Scientist: The surface the binder covers mixes faces of helices with neighbouring loops. It offers greasy patches, a cysteine, several neutral polar side chains and a few charges. The protein is a DUF4160 domain-containing protein from Sulfobacillus thermosulfidooxidans, and the binder is a nanobody. Both are numbered straight along the chains shown.

Target sequence: MPKIAEWGRIRIYMYYPPKEHPPCHIHIKGIGCEVSVDFLGNILKGISICFSTSEWKNVMNWINNHQKELQENCTRAQNHRNLNSIPYP

Starting nanobody sequence: DVQLVESGGGLVQAGGSLGLSCAASGTTISRARMGWYRQAPGKQREMVATSEAYGTTFYADSAKGRFTISRDNAKNTVYLQMNSLKPEDTAVYYCNYQIGLSDYGADSYWGQGTQVTVSS

In silico complex, binder last:
């Protein structure tokens, strides 16, 4: 299960096909929490209130700051290539 | 104010081809998810093709191998090339623009639609 980022209790994963479906998305995991979101911030599974407000804002800011890297990883995952780690913040 | 104007629709015989265009104004498309959707009479609107901001594309199974989404950021325009058209492709085709990454989710905008009719 490829982890592409982590900070604090947050762990972020992107899965390979065929387990992943469009649109491009990531899984955000914490202690007892999992939410999947696309790169526009739409929640696909789970509920964001599982995370604190500040944690959720930090994740959204991180997604916004790393659009190019996230999109590249989505393409790499579709081609079954190793994914790149993305730094925090 | 974001506006999307579709063009290129029309009547075409089965097996033919048609190219759709969607010109955007009031924004740039370079950082947006762009998409083509269609709605046939009596059916729900369905995704046909989407283009993520940095080039990843997705297609409905019914469109794979026949349709190609592309974009020209300099012209602020997204395209749908439709080949090997079938009567089942008859629908109003809509351009979709999605942008934003905030606590409120993405903003979504739609064009007025362009009719595609495929005769057998």
């Amino acid at each position: 299960m490829p982890k592409i980022a982590e900070w604090g209790r947050i762990r972020i994963y992107m899965y390979y096909p065929p387990k992943e479906h469009p649109p491009c998305h990531i899984h955000i995991k914490g202690i007892g929490c999992e939410v999947s979101v696309d790169f526009l911030g739409n929640i696909l599974k789970g509920i964001s209130i599982c995370f604190s407000t500040s944690e959720w804002k930090n994740v959204m800011n991180w997604i916004n700051n790393h659009q190019k890297e996230l999109q590249e990883n989505c393409t790499r995952a579709q081609n079954h290539r190793n994914l790149n780690s993305i730094p925090y913040p | 104010d974001v506006q999307l104007v579709e063009s290129g629709g029309g009547l075409v015989q089965a097996g033919g081809s048609l190219g759709l265009s969607c010109a955007a104004s009031g924004t740039t498309i370079s950082r947006a998810r762009m998409g083509w959707y269609r709605q046939a009479p009596g059916k729900q609107r369905e995704m046909v093709a989407t283009s993520e901001a940095y080039g990843t594309t997705f297609y409905a199974d019914s469109a794979k191998g026949r349709f190609t989404i592309s974009r020209d950021n300099a012209k602020n325009t997204v395209y749908l090339q439709m080949n090997s058209l079938k009567p089942e492709d008859t629908a109003v085709y809509y351009c979709n623009y999605q942008i934003g990454l905030s606590d409120y989710g993405a903003d979504s905008y739609w064009g007025q639609g362009t009719q595609v009719t495929v005769s057998s």

Colleague: Every structure here is modelled, and every effect on binding comes from a computed interface score, not from an experiment. In the starting model, CDR2 covers the target's Cys24 and its helix residues Gln67, Lys68 and Gln71, with Phe58 reaching Pro22, Pro23 and Gln78. Arg33 in CDR1 packs on Pro23 and Leu40 and pairs with Asp38. In CDR3, Leu101 packs on Asn64, Ala106 packs on Leu40, and Asp103 pairs with Lys57.

Scientist: Start with Glu52Arg, in CDR2. What does the glutamate do, and does arginine serve?

Colleague: Glu52 packs on the target's Cys24 and Gln71 and hydrogen-bonds to Gln71. The variant comes out behind in the prediction, so the starting design remains the parent. The model doesn't place Arg52 reliably. One plausible reason is that neutral Gln71 gives the new positive charge nothing to pair with.

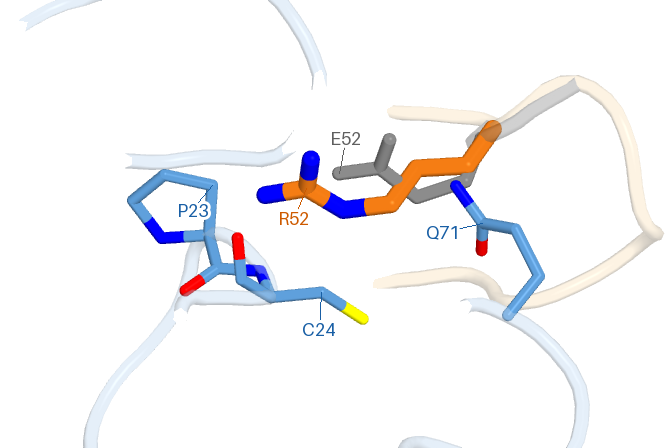
Close-up of Glu52Arg laid onto the earlier design's pose, with the old side chain gray, the new one orange and the target's Pro23, Cys24 and Gln71 blue. Only one of the repeated predictions is pictured each time, with dashes for its possible hydrogen bonds; the text counts only contacts that most of the models share.

Scientist: Now two CDR2 mutations together, Glu52Tyr and Thr56Pro. Thr56 is the one beside Cys24?

Colleague: Yes, it packs on the target's Cys24 and hydrogen-bonds to Thr75, while Glu52 has the contacts just described. This variant comes out ahead in the prediction and becomes the parent. Tyr52 still packs on Cys24 and Gln71, and its side chain now hydrogen-bonds to the backbone of Cys24. Pro56 packs on Cys24, Cys74, Thr75 and Gln78. The backbones of Ala53 and Tyr54 also pick up hydrogen bonds to Gln71, though Arg33 loses its packing and its salt bridge. Two less polar, uncharged side chains probably suit the cysteines better, but the pair can't be split.

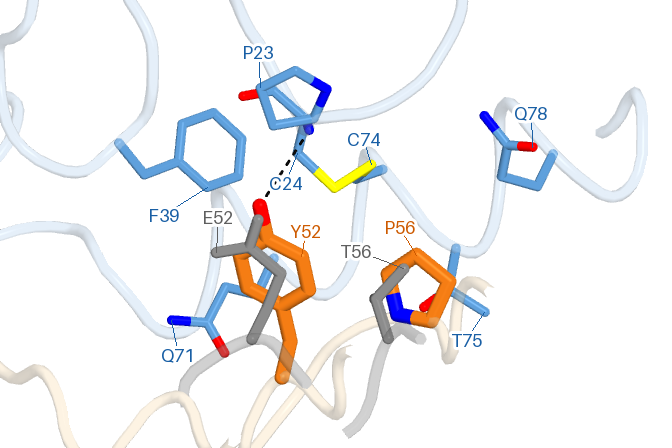
Close-up of Glu52Tyr and Thr56Pro near the target's Cys24, Gln71, Cys74, Thr75 and Gln78.

Scientist: Over to CDR3, with Ser102Lys and Tyr104Met in one variant.

Colleague: Ser102 only grazes the target's Leu40, and Tyr104 packs on Met60 and Asn61. The predicted gain is large, and this variant is the new parent. Lys102 forms a backbone-to-backbone hydrogen bond with Leu40, so its side chain isn't what makes that contact. Met104 keeps Met60 and Asn61 and adds Asn64. A flexible, greasy methionine plausibly suits Met60, but nothing here separates the two mutations.

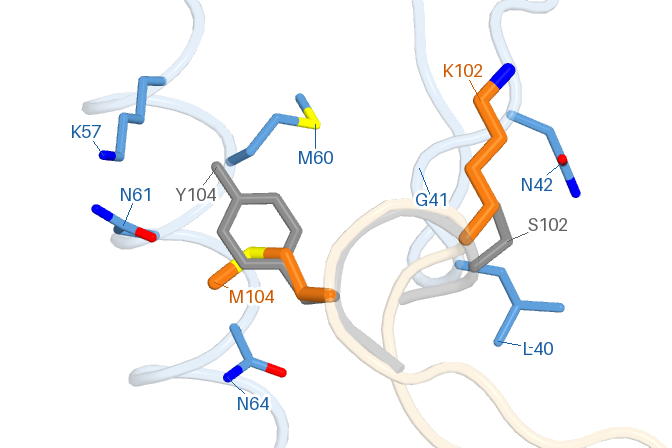
Close-up of Ser102Lys and Tyr104Met beside the target's Leu40, Met60, Asn61 and Asn64.

Scientist: Next, Tyr52Val together with Gly100Phe. What is at stake?

Colleague: Tyr52 brings its packing on Cys24 and Gln71 and its hydrogen bond to the Cys24 backbone. Gly100, in CDR3, sits close to the target's Leu40 and Asn64 without really engaging them. The variant falls far behind in the prediction, and the parent stands. Neither new side chain gets a trustworthy position. Valine can't make tyrosine's side-chain hydrogen bond, and phenylalanine is far bulkier than glycine; either could contribute.

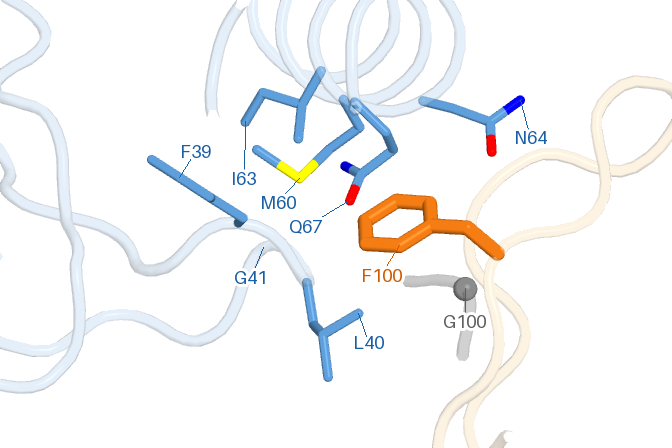
Close-up of Gly100Phe with the target's Leu40, Gly41, Met60, Ile63 and Asn64.

Scientist: Gly55Phe, then, on its own. Could a ring fill space in CDR2?

Colleague: Gly55 lies near the target's Gln71 and Thr75 with only marginal contact. Adding the ring brings a large predicted loss, so the parent is unchanged. The model finds no dependable place for Phe55. The likely problem is size, since glycine has no side chain at all.

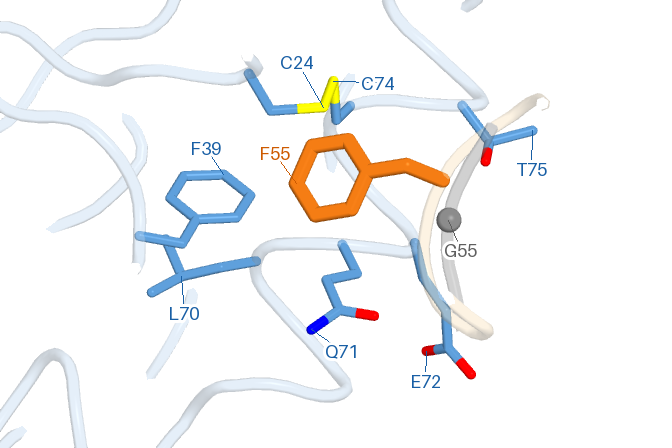
Close-up of Gly55Phe laid onto the earlier design's pose, with the target's Gln71, Cys74 and Thr75 among the residues drawn.

Scientist: What about Arg33Asn with Phe58Leu?

Colleague: In the parent, Arg33 is only loosely near the target's Pro23 and Leu40, while Phe58 packs on Pro22, Cys24 and Gln78. The prediction puts this variant far behind, and it isn't carried forward. Yet the contacts look respectable: Asn33 hydrogen-bonds to Gln71, Leu58 keeps the old packing and adds Pro23, and Met47 reaches Pro22. They don't explain the loss. Losing the aromatic ring beside the prolines may matter, but that is a guess.

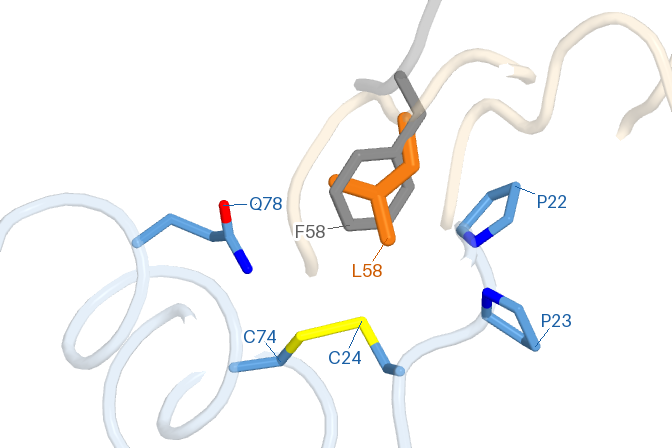
Close-up of Phe58Leu with the target's Pro22, Pro23, Cys24, Cys74 and Gln78.

Scientist: And Ala53Val plus Pro56Ser?

Colleague: Ala53 gives a backbone hydrogen bond to the target's Gln71, and Pro56 packs on Cys24, Cys74, Thr75 and Gln78. Together the mutations cause a large predicted loss; the parent holds. Neither replacement is placed with confidence. Serine is smaller and more polar than proline, so it probably covers that patch less well, though valine may share the blame.

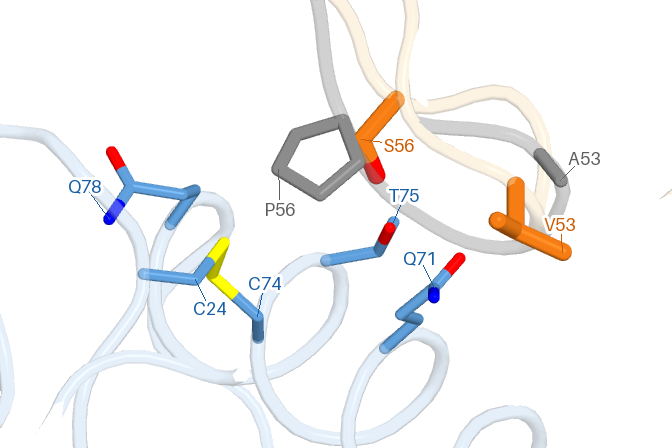
Close-up of Ala53Val and Pro56Ser laid onto the earlier design's pose, near the target's Cys24, Gln71, Cys74, Thr75 and Gln78.

Scientist: Pro56Leu keeps that position greasy. How does it do alone?

Colleague: The proline it replaces has the same four neighbours: Cys24, Cys74, Thr75 and Gln78. Leucine also comes out far behind in the prediction, and Pro56 stays. Its position in the model is uncertain. Being nonpolar evidently isn't enough here; perhaps proline's compact, rigid ring matters.

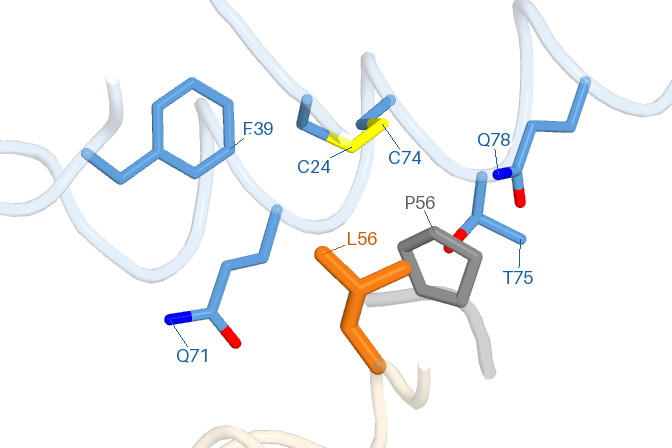
Close-up of Pro56Leu with the target's Cys24, Gln71, Cys74, Thr75 and Gln78.

Scientist: Ala53Lys, by itself. If Ala53 works through its backbone, is the side chain free to change?

Colleague: The backbone hydrogen bond to the target's Gln71 is indeed its one listed contact. Even so, lysine brings a large predicted loss, and the parent is kept. The model leaves Lys53 without a settled position. A long, charged side chain may be hard to accommodate where alanine was small and neutral.

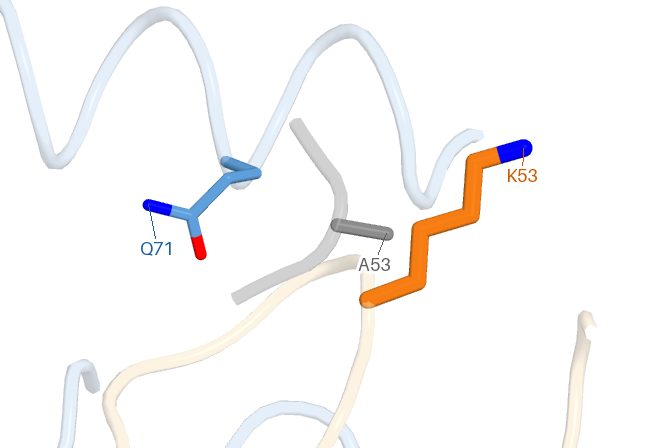
Close-up of Ala53Lys beside the target's Gln71.

Scientist: Now Arg33Lys with Leu101Trp.

Colleague: Arg33 still has only its loose approach to Pro23 and Leu40. Leu101 is busier, packing on the target's Leu40, Gly41, Met60, Ile63 and Asn64. The variant ends up far behind in the prediction, leaving the parent in place. Lys33 just brushes Pro23. Trp101 keeps most of leucine's contacts but misses Ile63, and Met104 loses its packing on Met60, Asn61 and Asn64. The bulkier tryptophan may be crowding out the methionine.

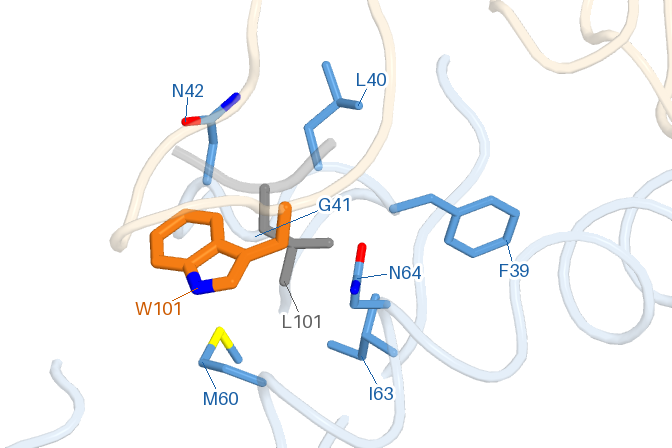
Close-up of Leu101Trp with the target's Leu40, Gly41, Met60, Ile63 and Asn64.

Scientist: Gly55His puts a smaller, more polar ring than phenylalanine at that glycine. Any different?

Colleague: The glycine is the same marginal neighbour of the target's Gln71 and Thr75. Histidine, too, is a large predicted loss, and Gly55 remains in the parent. Its side chain has no reliable placement. With both rings failing, size looks a likelier obstacle than polarity.

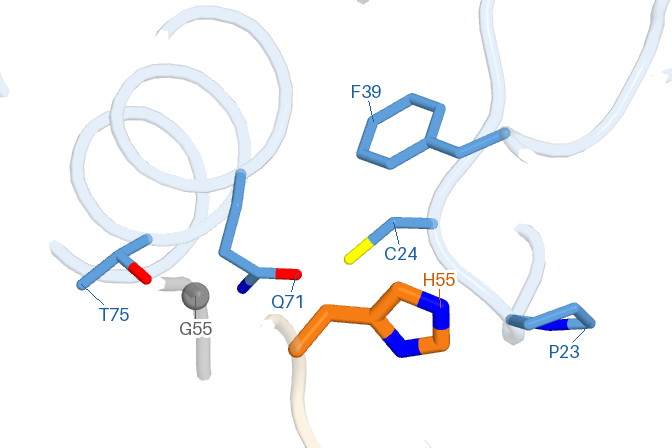
Close-up of Gly55His with the target's Cys24, Gln71 and Thr75 among the residues drawn.

Scientist: Tyr52Glu and Leu101Phe come together next.

Colleague: That touches two well-used positions: Tyr52 on the target's Cys24 and Gln71, and Leu101 in its pocket of Leu40, Gly41, Met60, Ile63 and Asn64. The prediction drops sharply, so the parent goes on unchanged. Neither new side chain is confidently positioned. Glutamate trades an aromatic ring for a charge beside Cys24, which may hurt, but phenylalanine's part is unknown.

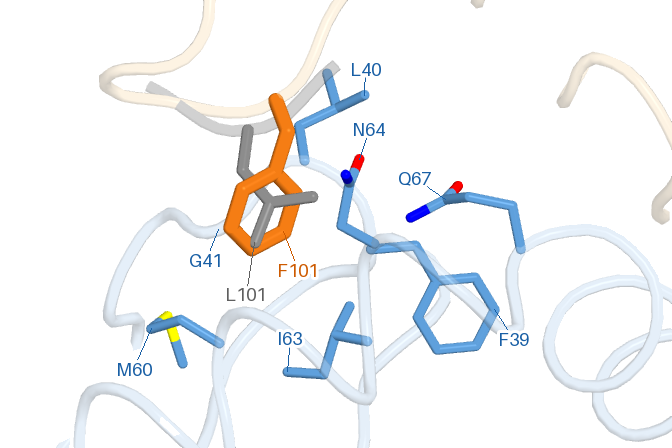
Close-up of Leu101Phe with the target's Leu40, Gly41, Met60, Ile63 and Asn64.

Scientist: Tyr52His with Met104Phe keeps a ring at 52 and a greasy group at 104.

Colleague: At stake are Tyr52's contacts with Cys24 and Gln71, and Met104's packing on the target's Met60, Asn61 and Asn64. This one also lands far behind in the prediction, and the parent survives. Both replacements lack a dependable position. Histidine is smaller and more polar than tyrosine, and phenylalanine is stiffer than methionine; either difference could count.

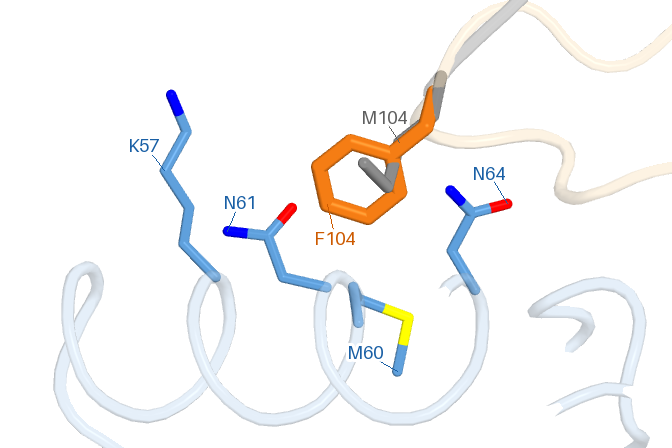
Close-up of Met104Phe with the target's Lys57, Met60, Asn61 and Asn64.

Scientist: Arg33Gln alone, then. Arginine was barely engaged there.

Colleague: Right, it only skirts the target's Pro23 and Leu40. Glutamine comes out ahead in the prediction and gives a new parent. Gln33 itself does little, staying just within reach of Leu40, but the binder's Phe58 now packs on Pro23 as well. Removing a positive charge that had no partner in the previous parent may be what helps.

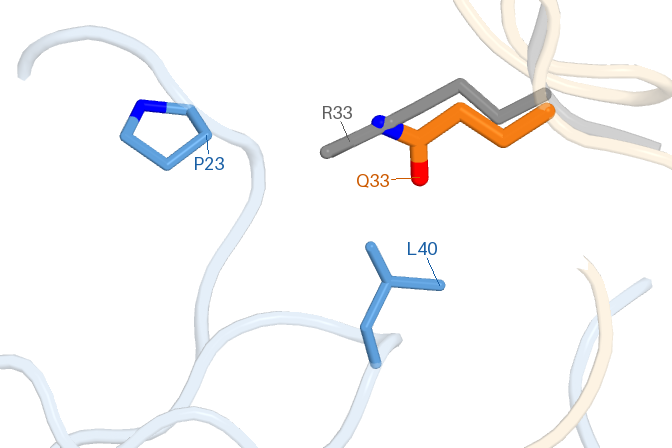
Close-up of Arg33Gln near the target's Pro23 and Leu40.

Scientist: On that parent, Ala53Pro and Met104Tyr.

Colleague: Ala53 supplies its backbone hydrogen bond to Gln71; Met104 packs on the target's Met60, Asn61 and Asn64. The predicted result is about level, so the parent is retained. Pro53 packs on Gln71 instead of hydrogen-bonding to it. Tyr104 keeps methionine's packing and adds a hydrogen bond to Asn61, while Lys102 loses its backbone link to Leu40. Those gains and losses may roughly cancel.

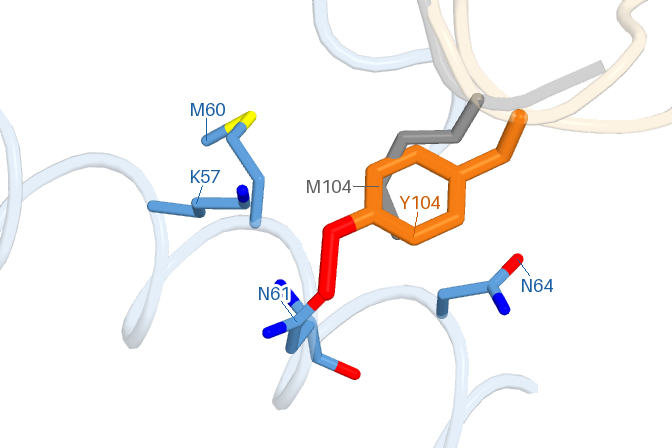
Close-up of Met104Tyr with the target's Lys57, Met60, Asn61 and Asn64.

Scientist: Gln33Arg and Tyr52Glu, which restore the starting residues at both positions?

Colleague: Gln33 has only its slight contact with Leu40, whereas Tyr52 packs on Cys24 and Gln71 and bonds to the Cys24 backbone. Going back is a large predicted loss, and the parent stays put. Arg33 does recover its salt bridge with the target's Asp38 and packs on Leu40. But Glu52 touches only Gln71, and Pro56 loses Thr75 and Gln78. The regained charge pair apparently doesn't make up for the losses.

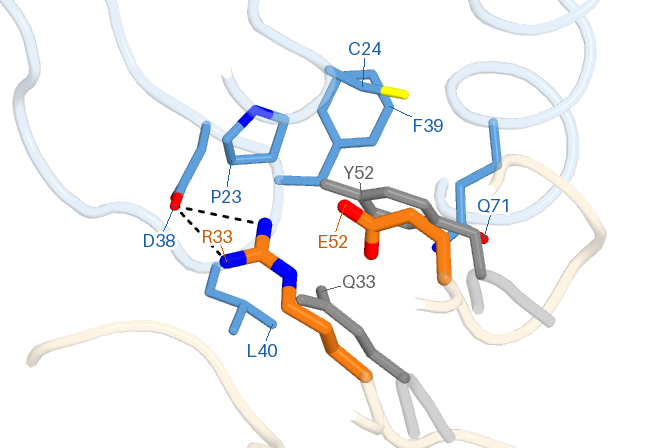
Close-up of Tyr52Glu and Gln33Arg with the target's Cys24, Asp38, Leu40 and Gln71.

Scientist: And Ile99Glu with Met104Tyr?

Colleague: Ile99 has no lasting contact with the target, and Met104 has its usual three partners. The score hardly moves, so the parent is not replaced. Glu99 makes no steady contact either, and Tyr104 packs on the same Met60, Asn61 and Asn64. With the contacts unchanged, a level prediction is unsurprising.

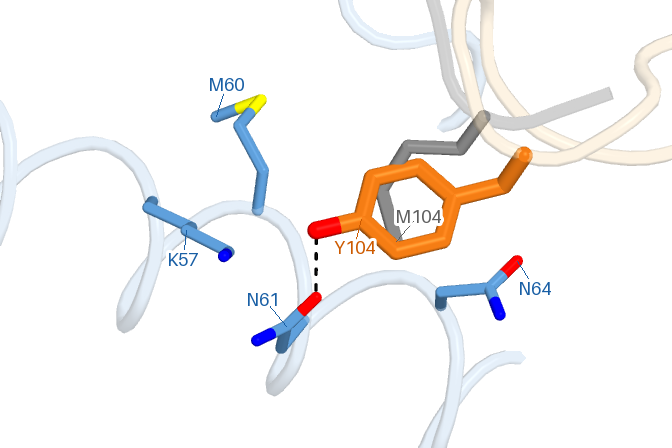
Close-up of Met104Tyr beside the target's Met60, Asn61 and Asn64.

Scientist: So which design finishes best?

Colleague: The parent carrying Arg33Gln, Glu52Tyr, Thr56Pro, Ser102Lys and Tyr104Met. It is predicted to be far better than the start, with a confidently modelled interface.

Final nanobody sequence: DVQLVESGGGLVQAGGSLGLSCAASGTTISRAQMGWYRQAPGKQREMVATSYAYGPTFYADSAKGRFTISRDNAKNTVYLQMNSLKPEDTAVYYCNYQIGLKDMGADSYWGQGTQVTVSS

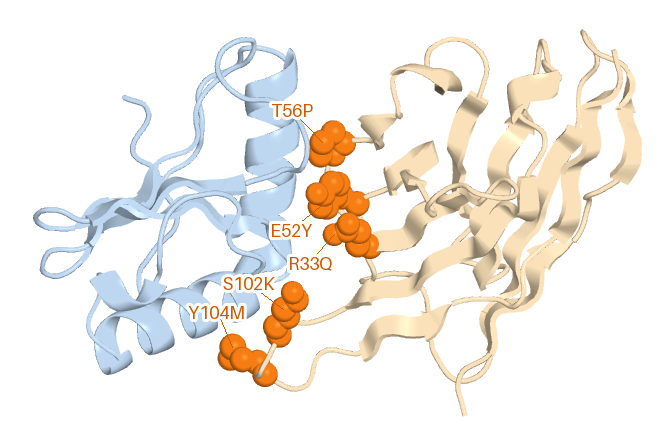
The whole final complex, with the target pale blue, the binder pale orange and the side chains that differ from the start as orange spheres.

Scientist: What does this target want from a binder, then?

Colleague: In CDR2, the predictions favor a tyrosine at 52, packing on Cys24 and Gln71 and bonding to the Cys24 backbone. Valine, histidine and glutamate all did worse there, though always alongside another mutation. Position 56 favors proline against Cys24, Cys74, Thr75 and Gln78; leucine failed alone. Gly55 should stay bare, since both rings failed alone. Position 53 should avoid lysine; alanine works, and proline was tolerated in company. Keep Phe58 over the prolines, with some doubt, because leucine was only tried with another change.

Scientist: And the rest of the interface?

Colleague: In CDR3, Leu101 suits the pocket of Leu40, Gly41, Met60, Ile63 and Asn64. Larger rings there are a risk, though neither was tested alone. At 104, methionine or tyrosine can cover Met60, Asn61 and Asn64, while phenylalanine looks doubtful. Lys102 contributes through its backbone at Leu40, and its share of the large gain remains unresolved. At 33, neutral glutamine is favored over an arginine without a partner. Overall, the predictions favor compact, mostly uncharged side chains that fit closely, and they warn against forcing bulk or charge into CDR2.